A nanobody against aspartate 1-decarboxylase

The target was aspartate 1-decarboxylase, the enzyme that converts aspartate into beta-alanine. The site combined a helical patch, strands and neighbouring loops.

Target sequence: MRLKILRAKLHQATVTHAALNYHGSLTIDPELMAAVGLHPYEAVTVGNAATGLRGETYVIPGVPGQGQIELNGAMARLGTVGDRLIIMAFADLEPQELPGFKPRVVILDQHNRILEVIDSPPIERAWVDQTPLVDSLGLPSH

The binder was a nanobody of 114 residues, with this starting sequence: QVQLVESGGGLVQVGGSLRLSCVVSGSVSDIVPMGWYRQAPGKRREMVADITDDGVAFYAGSVKGRFTISRDNAKKTSYLQMNNVKPEDTGVYYCRLISSKIYWGQGTQVTVSS

Numbering runs sequentially along each chain, without an antibody scheme. All structures and binding changes came from computational prediction, and none was measured.

At the start, the binder's CDR1 loop lay against target Lys102 and Arg104, CDR2 covered the region around target Pro30, Ala34 and His39, and CDR3 reached target Ile114 and Val117. Each variant carried one or two swaps in the binder and was compared with the working design, the best so far.

1. F58L was predicted to be strongly unfavorable for binding. In CDR2, Phe58 had rested against target Pro30, Met33, Ala34, Pro40 and Pro61. With leucine there, no reliable complex emerged. The starting arrangement may have needed the broad aromatic ring to cover this nonpolar patch.

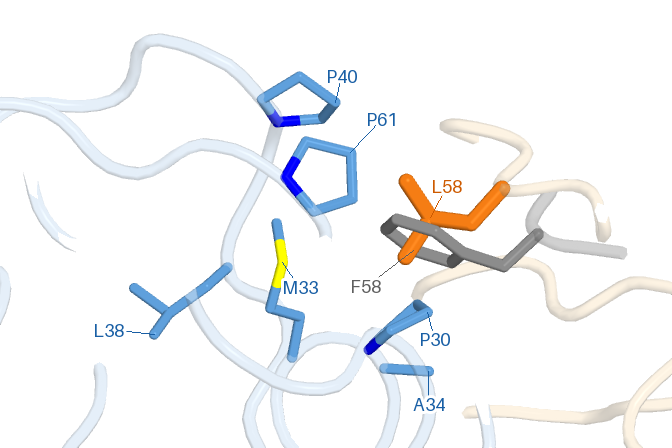
F58L near target Pro30, Met33, Ala34, Pro40 and Pro61, with the old side chain gray, the new one orange and target residues blue. Throughout, dashed lines are the polar contacts of just the one model drawn; the text goes by what most predictions agree on, which may be fewer bonds.

2. The P33M+F58L variant was predicted to bind more avidly and became the working design. The nanobody shifted on the target. In CDR1, Pro33 had touched target Arg104, whereas Met33 lay on target Ala34 and Ala35; Leu58 kept only Pro30 of its old partners. Binder Tyr37 now hydrogen-bonded to target Glu31, while binder Ile31 lost its backbone hydrogen bond to Arg104. Since F58L alone had done poorly, methionine made the difference in this pairing, perhaps by fitting its flexible, nonpolar chain over the two alanines.

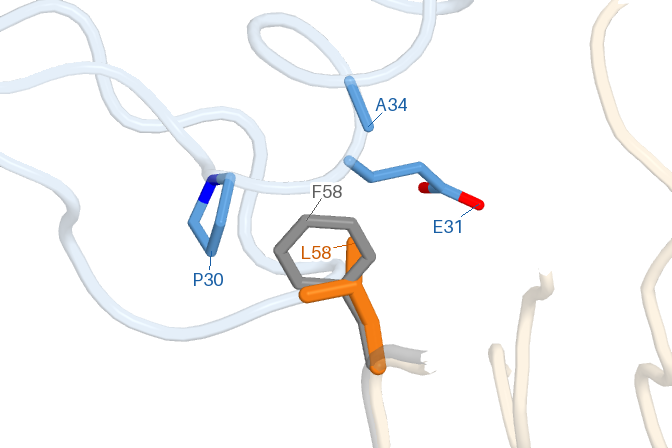
F58L near target Pro30, Glu31 and Ala34, with the old binder laid onto the new pose.

3. In the T52F variant, the modelled interaction was greatly weakened. Thr52 in CDR2 had only grazed target Ala34, and phenylalanine left no dependable binding arrangement. A large ring probably could not be accommodated so near the helix.

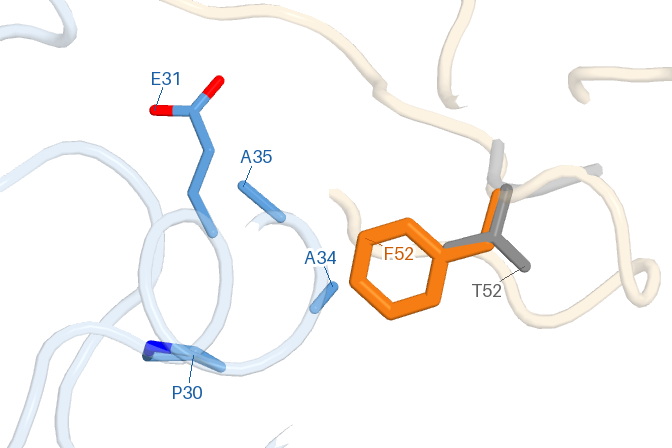
T52F laid onto the earlier design's pose, near target Pro30, Glu31, Ala34 and Ala35.

4. I102V had a favorable predicted effect and was carried forward. In CDR3, Ile102 had only brushed target Ile114 and Leu115. Val102 settled against Ile114, and binder Ile98 gained contact with it too. Removing one carbon may have let the loop sit more snugly while staying hydrophobic.

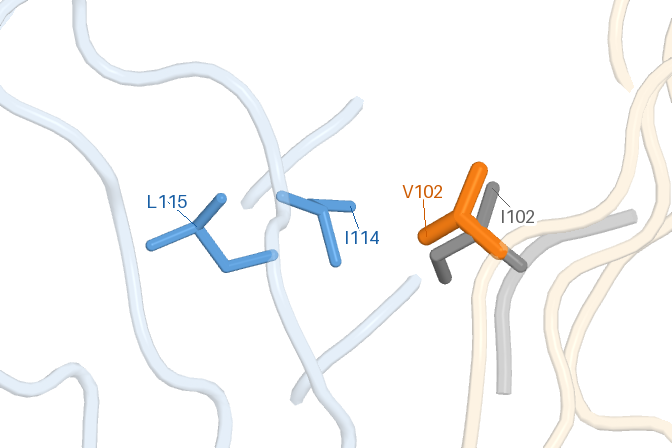
I102V beside target Ile114 and Leu115.

5. The V32E variant was expected to bind far less avidly. Val32 in CDR1 had nestled against target Ala35, Arg104 and Val117, but glutamate gave no credible complex. Although it might have paired with the arginine, placing a charge against two nonpolar neighbours probably cost too much.

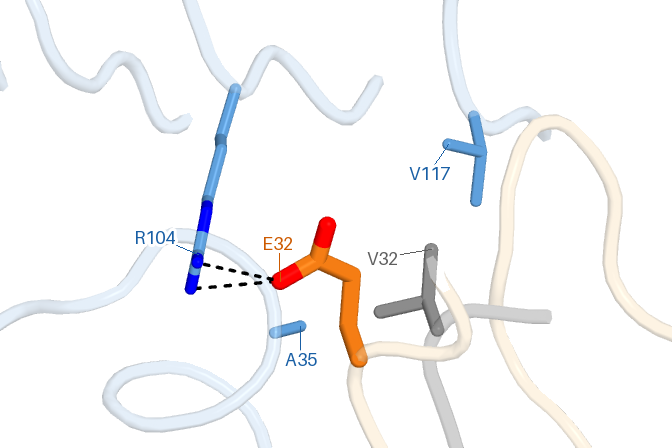
V32E among target Ala35, Arg104 and Val117.

6. With S100F, the computed interaction was much weaker. Ser100 in CDR3 made a backbone-to-backbone hydrogen bond with target Val117. Phe100 kept that bond and added contact with target Asp119. An aromatic ring is a poor partner for a carboxylate, so the extra contact may have been a liability.

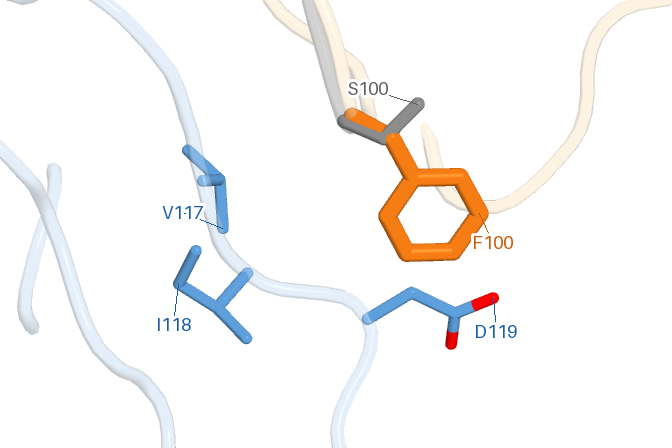
S100F alongside target Val117, Ile118 and Asp119.

7. S100V was predicted to be unfavorable for binding. The backbone bond to target Val117 again survived, so the contacts did not explain the decline. Taken with phenylalanine, the result suggested that this position suited a small, polar side chain better than a hydrophobic one.

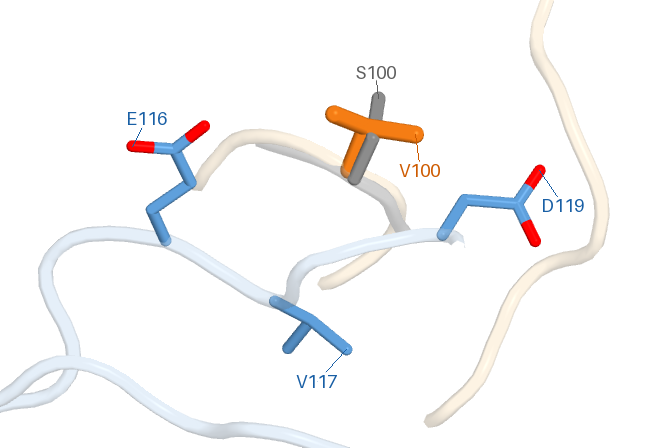
S100V alongside target Glu116, Val117 and Asp119.

8. The S99F variant was predicted to bind much less avidly. Serine and phenylalanine alike made only glancing contact with target Val117, but the neighbouring binder Ile98 lost its hold on target Ile114. The ring may have disturbed CDR3 without finding a surface of its own.

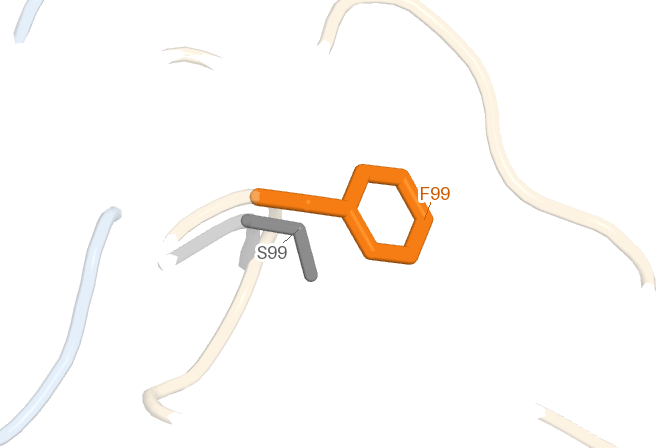
S99F, with no target residue close enough to be drawn.

9. In the T52L variant, the predicted interaction was weakened. Thr52 by now rested on target Ala34, as did its replacement, but binder Val32 lost contact with target Arg104. Leucine, like phenylalanine before it, seemed too bulky here and may have nudged the neighbouring loop away.

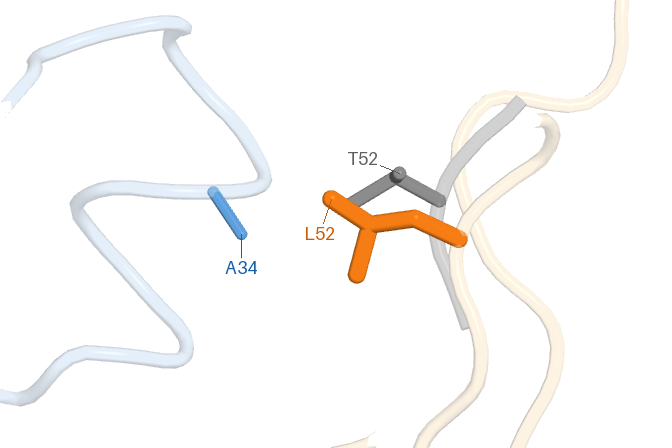
T52L beside target Ala34.

10. A57T had a favorable computed effect and joined the working design. Neither alanine nor threonine at this CDR2 position touched the target consistently, so the contacts offered no explanation. Threonine favors extended backbones and might have steadied the segment carrying binder Leu58.

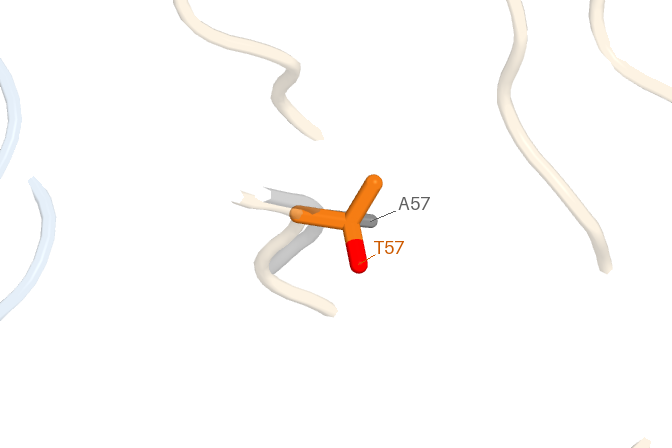
A57T, with no target residue near enough to be drawn.

11. The R96T variant was expected to bind far less avidly. Arg96, at the base of CDR3, had formed a salt bridge with target Glu31. Threonine is short and uncharged, and with it no convincing complex was found, suggesting that the ion pair helped anchor the nanobody.

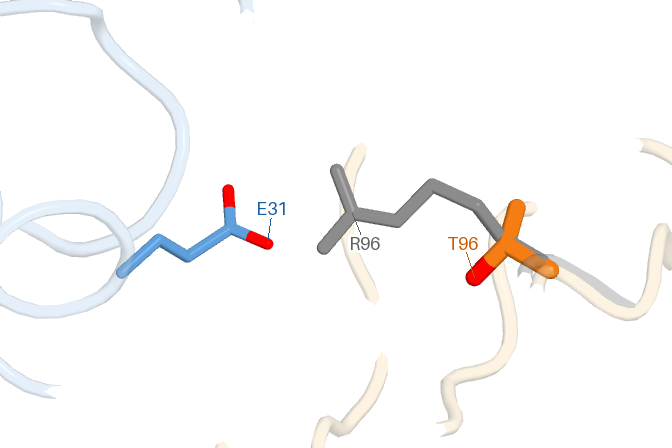
R96T laid onto the earlier design's pose, near target Glu31.

12. In the V32Y variant, the modelled interaction was preserved at about the same level, and the working design kept valine. Tyr32 retained the contacts with target Arg104 and Val117 but not Ala35, while binder Asp30 gained a salt bridge to target Lys102. These changes may have offset each other. The position thus tolerated a large, uncharged ring far better than glutamate.

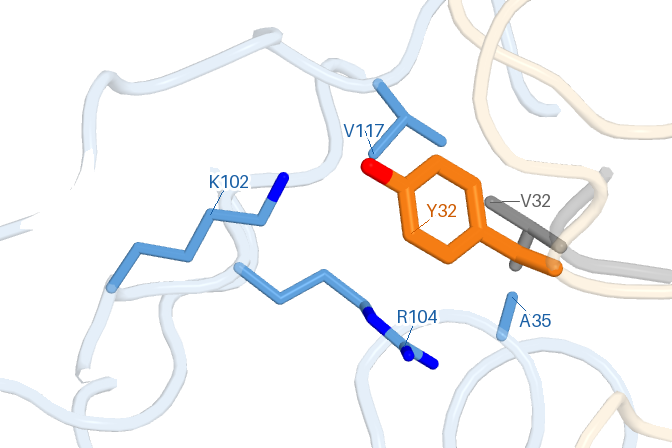
V32Y among target Ala35, Lys102, Arg104 and Val117.

13. S100V+V102R was predicted to be strongly unfavorable. Val100 kept the backbone bond to target Val117. Arg102 gave up valine's contact with target Ile114 and brought a positive charge near target Arg113, and framework Met47 lost touch with target Gly65. S100V alone had done less harm, so the arginine probably added to the damage through repulsion and lost hydrophobic packing.

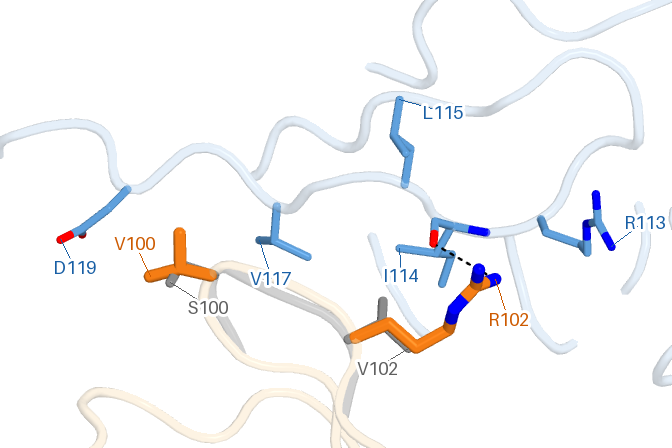
S100V+V102R near target Arg113, Ile114, Leu115, Val117 and Asp119.

14. The R96G variant was predicted to bind much less avidly. Glycine removed the side chain that had paired with target Glu31, and no trustworthy arrangement remained. Added flexibility may have contributed, but the similar result with threonine pointed to the missing salt bridge as the shared cause.

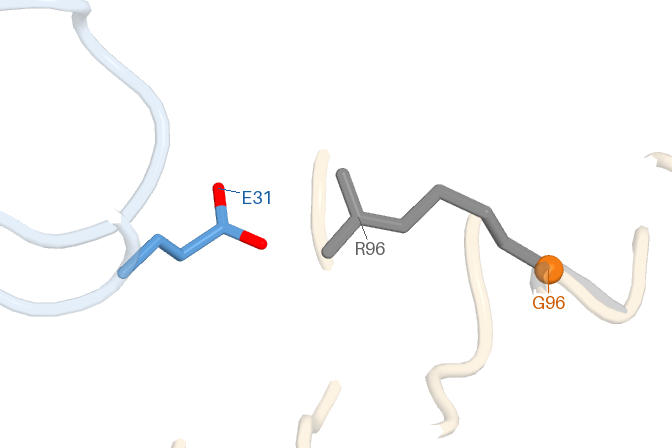
R96G laid onto the earlier design's pose, near target Glu31.

15. With D30I+D50R, the computed interaction was greatly weakened. In CDR1, Asp30 had skimmed target Lys102, and Ile30 merely skimmed Arg104. In CDR2, Arg50 replaced aspartate's like-charge approach to target Glu31 with a salt bridge. However, binder Tyr37 lost its hydrogen bond to Glu31, and binder Met47 left target Pro64 and Gly65. The long arginine may have crowded out these contacts, though neither swap was tested alone.

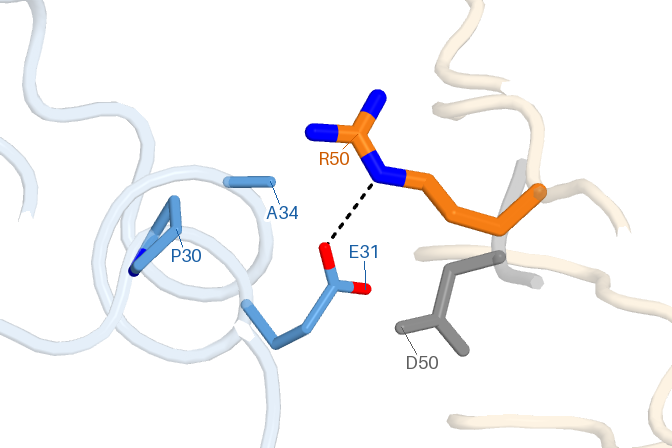
D50R near target Pro30, Glu31 and Ala34.

16. L58Y+S99V had a strongly unfavorable predicted effect. Leu58 had lain against target Pro30 and Glu31, while Ser99 had scarcely reached target Val117. No reliable complex emerged to show new contacts. Tyrosine might have crowded the helix, or valine might have disturbed CDR3; the two could not be separated.

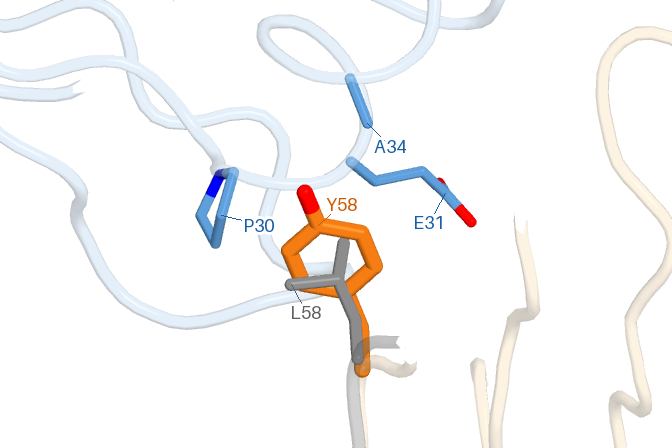
L58Y near target Pro30, Glu31 and Ala34.

17. The L58F variant was expected to bind less avidly. The restored phenylalanine kept leucine's contacts with target Pro30 and Glu31 and added Ala34 and Pro64. Yet binder Tyr37 lost its hydrogen bond to Glu31, Thr52 its contact with Ala34, and Asp53 its salt bridge to target Arg104. The ring that had suited the starting arrangement apparently displaced useful contacts in the shifted one.

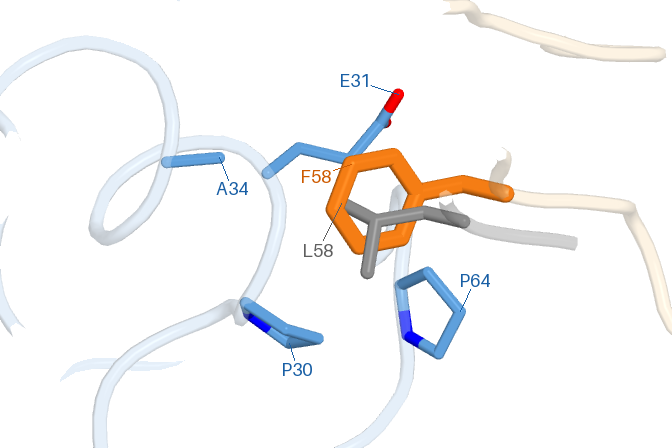
L58F among target Pro30, Glu31, Ala34 and Pro64.

18. In the I98H+S100T variant, the predicted interaction was much weaker. Ile98 had leaned on target Ile114, and Ser100 had made the backbone bond to target Val117; the variant gave no dependable complex. Polar histidine may have matched Ile114 poorly, and threonine branches as the unfavorable valine did, but neither could be blamed alone.

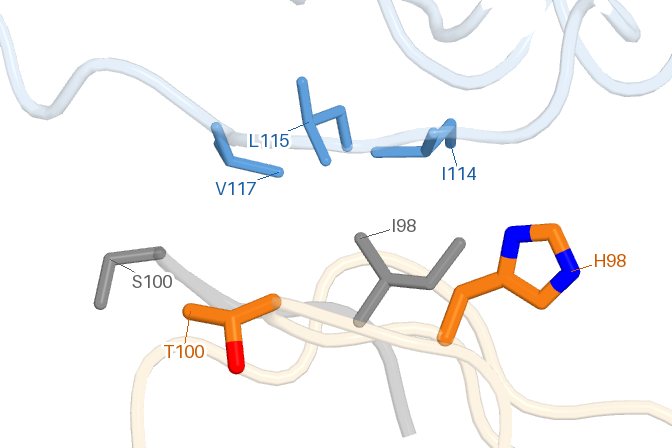
I98H+S100T near target Ile114, Leu115 and Val117.

The best design overall was that of variant 10, carrying P33M+A57T+F58L+I102V. It was predicted to bind far better than the starting nanobody, with a confidently modelled interface.

Final sequence: QVQLVESGGGLVQVGGSLRLSCVVSGSVSDIVMMGWYRQAPGKRREMVADITDDGVTLYAGSVKGRFTISRDNAKKTSYLQMNNVKPEDTGVYYCRLISSKVYWGQGTQVTVSS

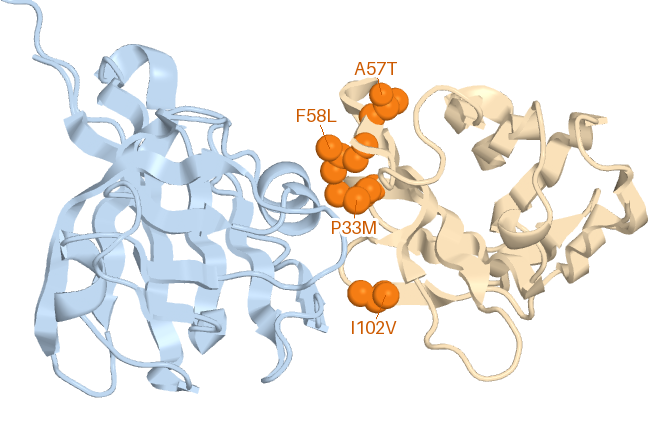
The whole final complex, with the target pale blue, the binder pale orange and side chains that differ from the start as orange spheres.

At the target's helix, the predictions favored a binder that engaged Glu31 with a salt bridge from Arg96 and a hydrogen bond from Tyr37, with framework Met47 spanning Glu31, Pro64 and Gly65. They favored flexible, nonpolar Met33 over target Ala34 and Ala35, compact Thr52 beside Ala34 and, once Met33 was present, leucine rather than phenylalanine at binder position 58 against target Pro30. Threonine was preferred to alanine at binder position 57, despite making no steady contact.

Along the target's strands and loops, they favored an uncharged valine or tyrosine at binder position 32 against Arg104 and Val117, with binder Asp53 paired to Arg104. In CDR3, nonpolar Ile98 and Val102 covered target Ile114, while small serines suited positions 99 and 100, the latter bonding through its backbone to target Val117.

The predictions argued against removing the binder's Arg96, placing an acid at 32, adding bulk at 52, 99 or 100, and probably bringing a positive charge near target Arg113. A new contact was no guarantee of predicted improvement, especially when established ones were lost.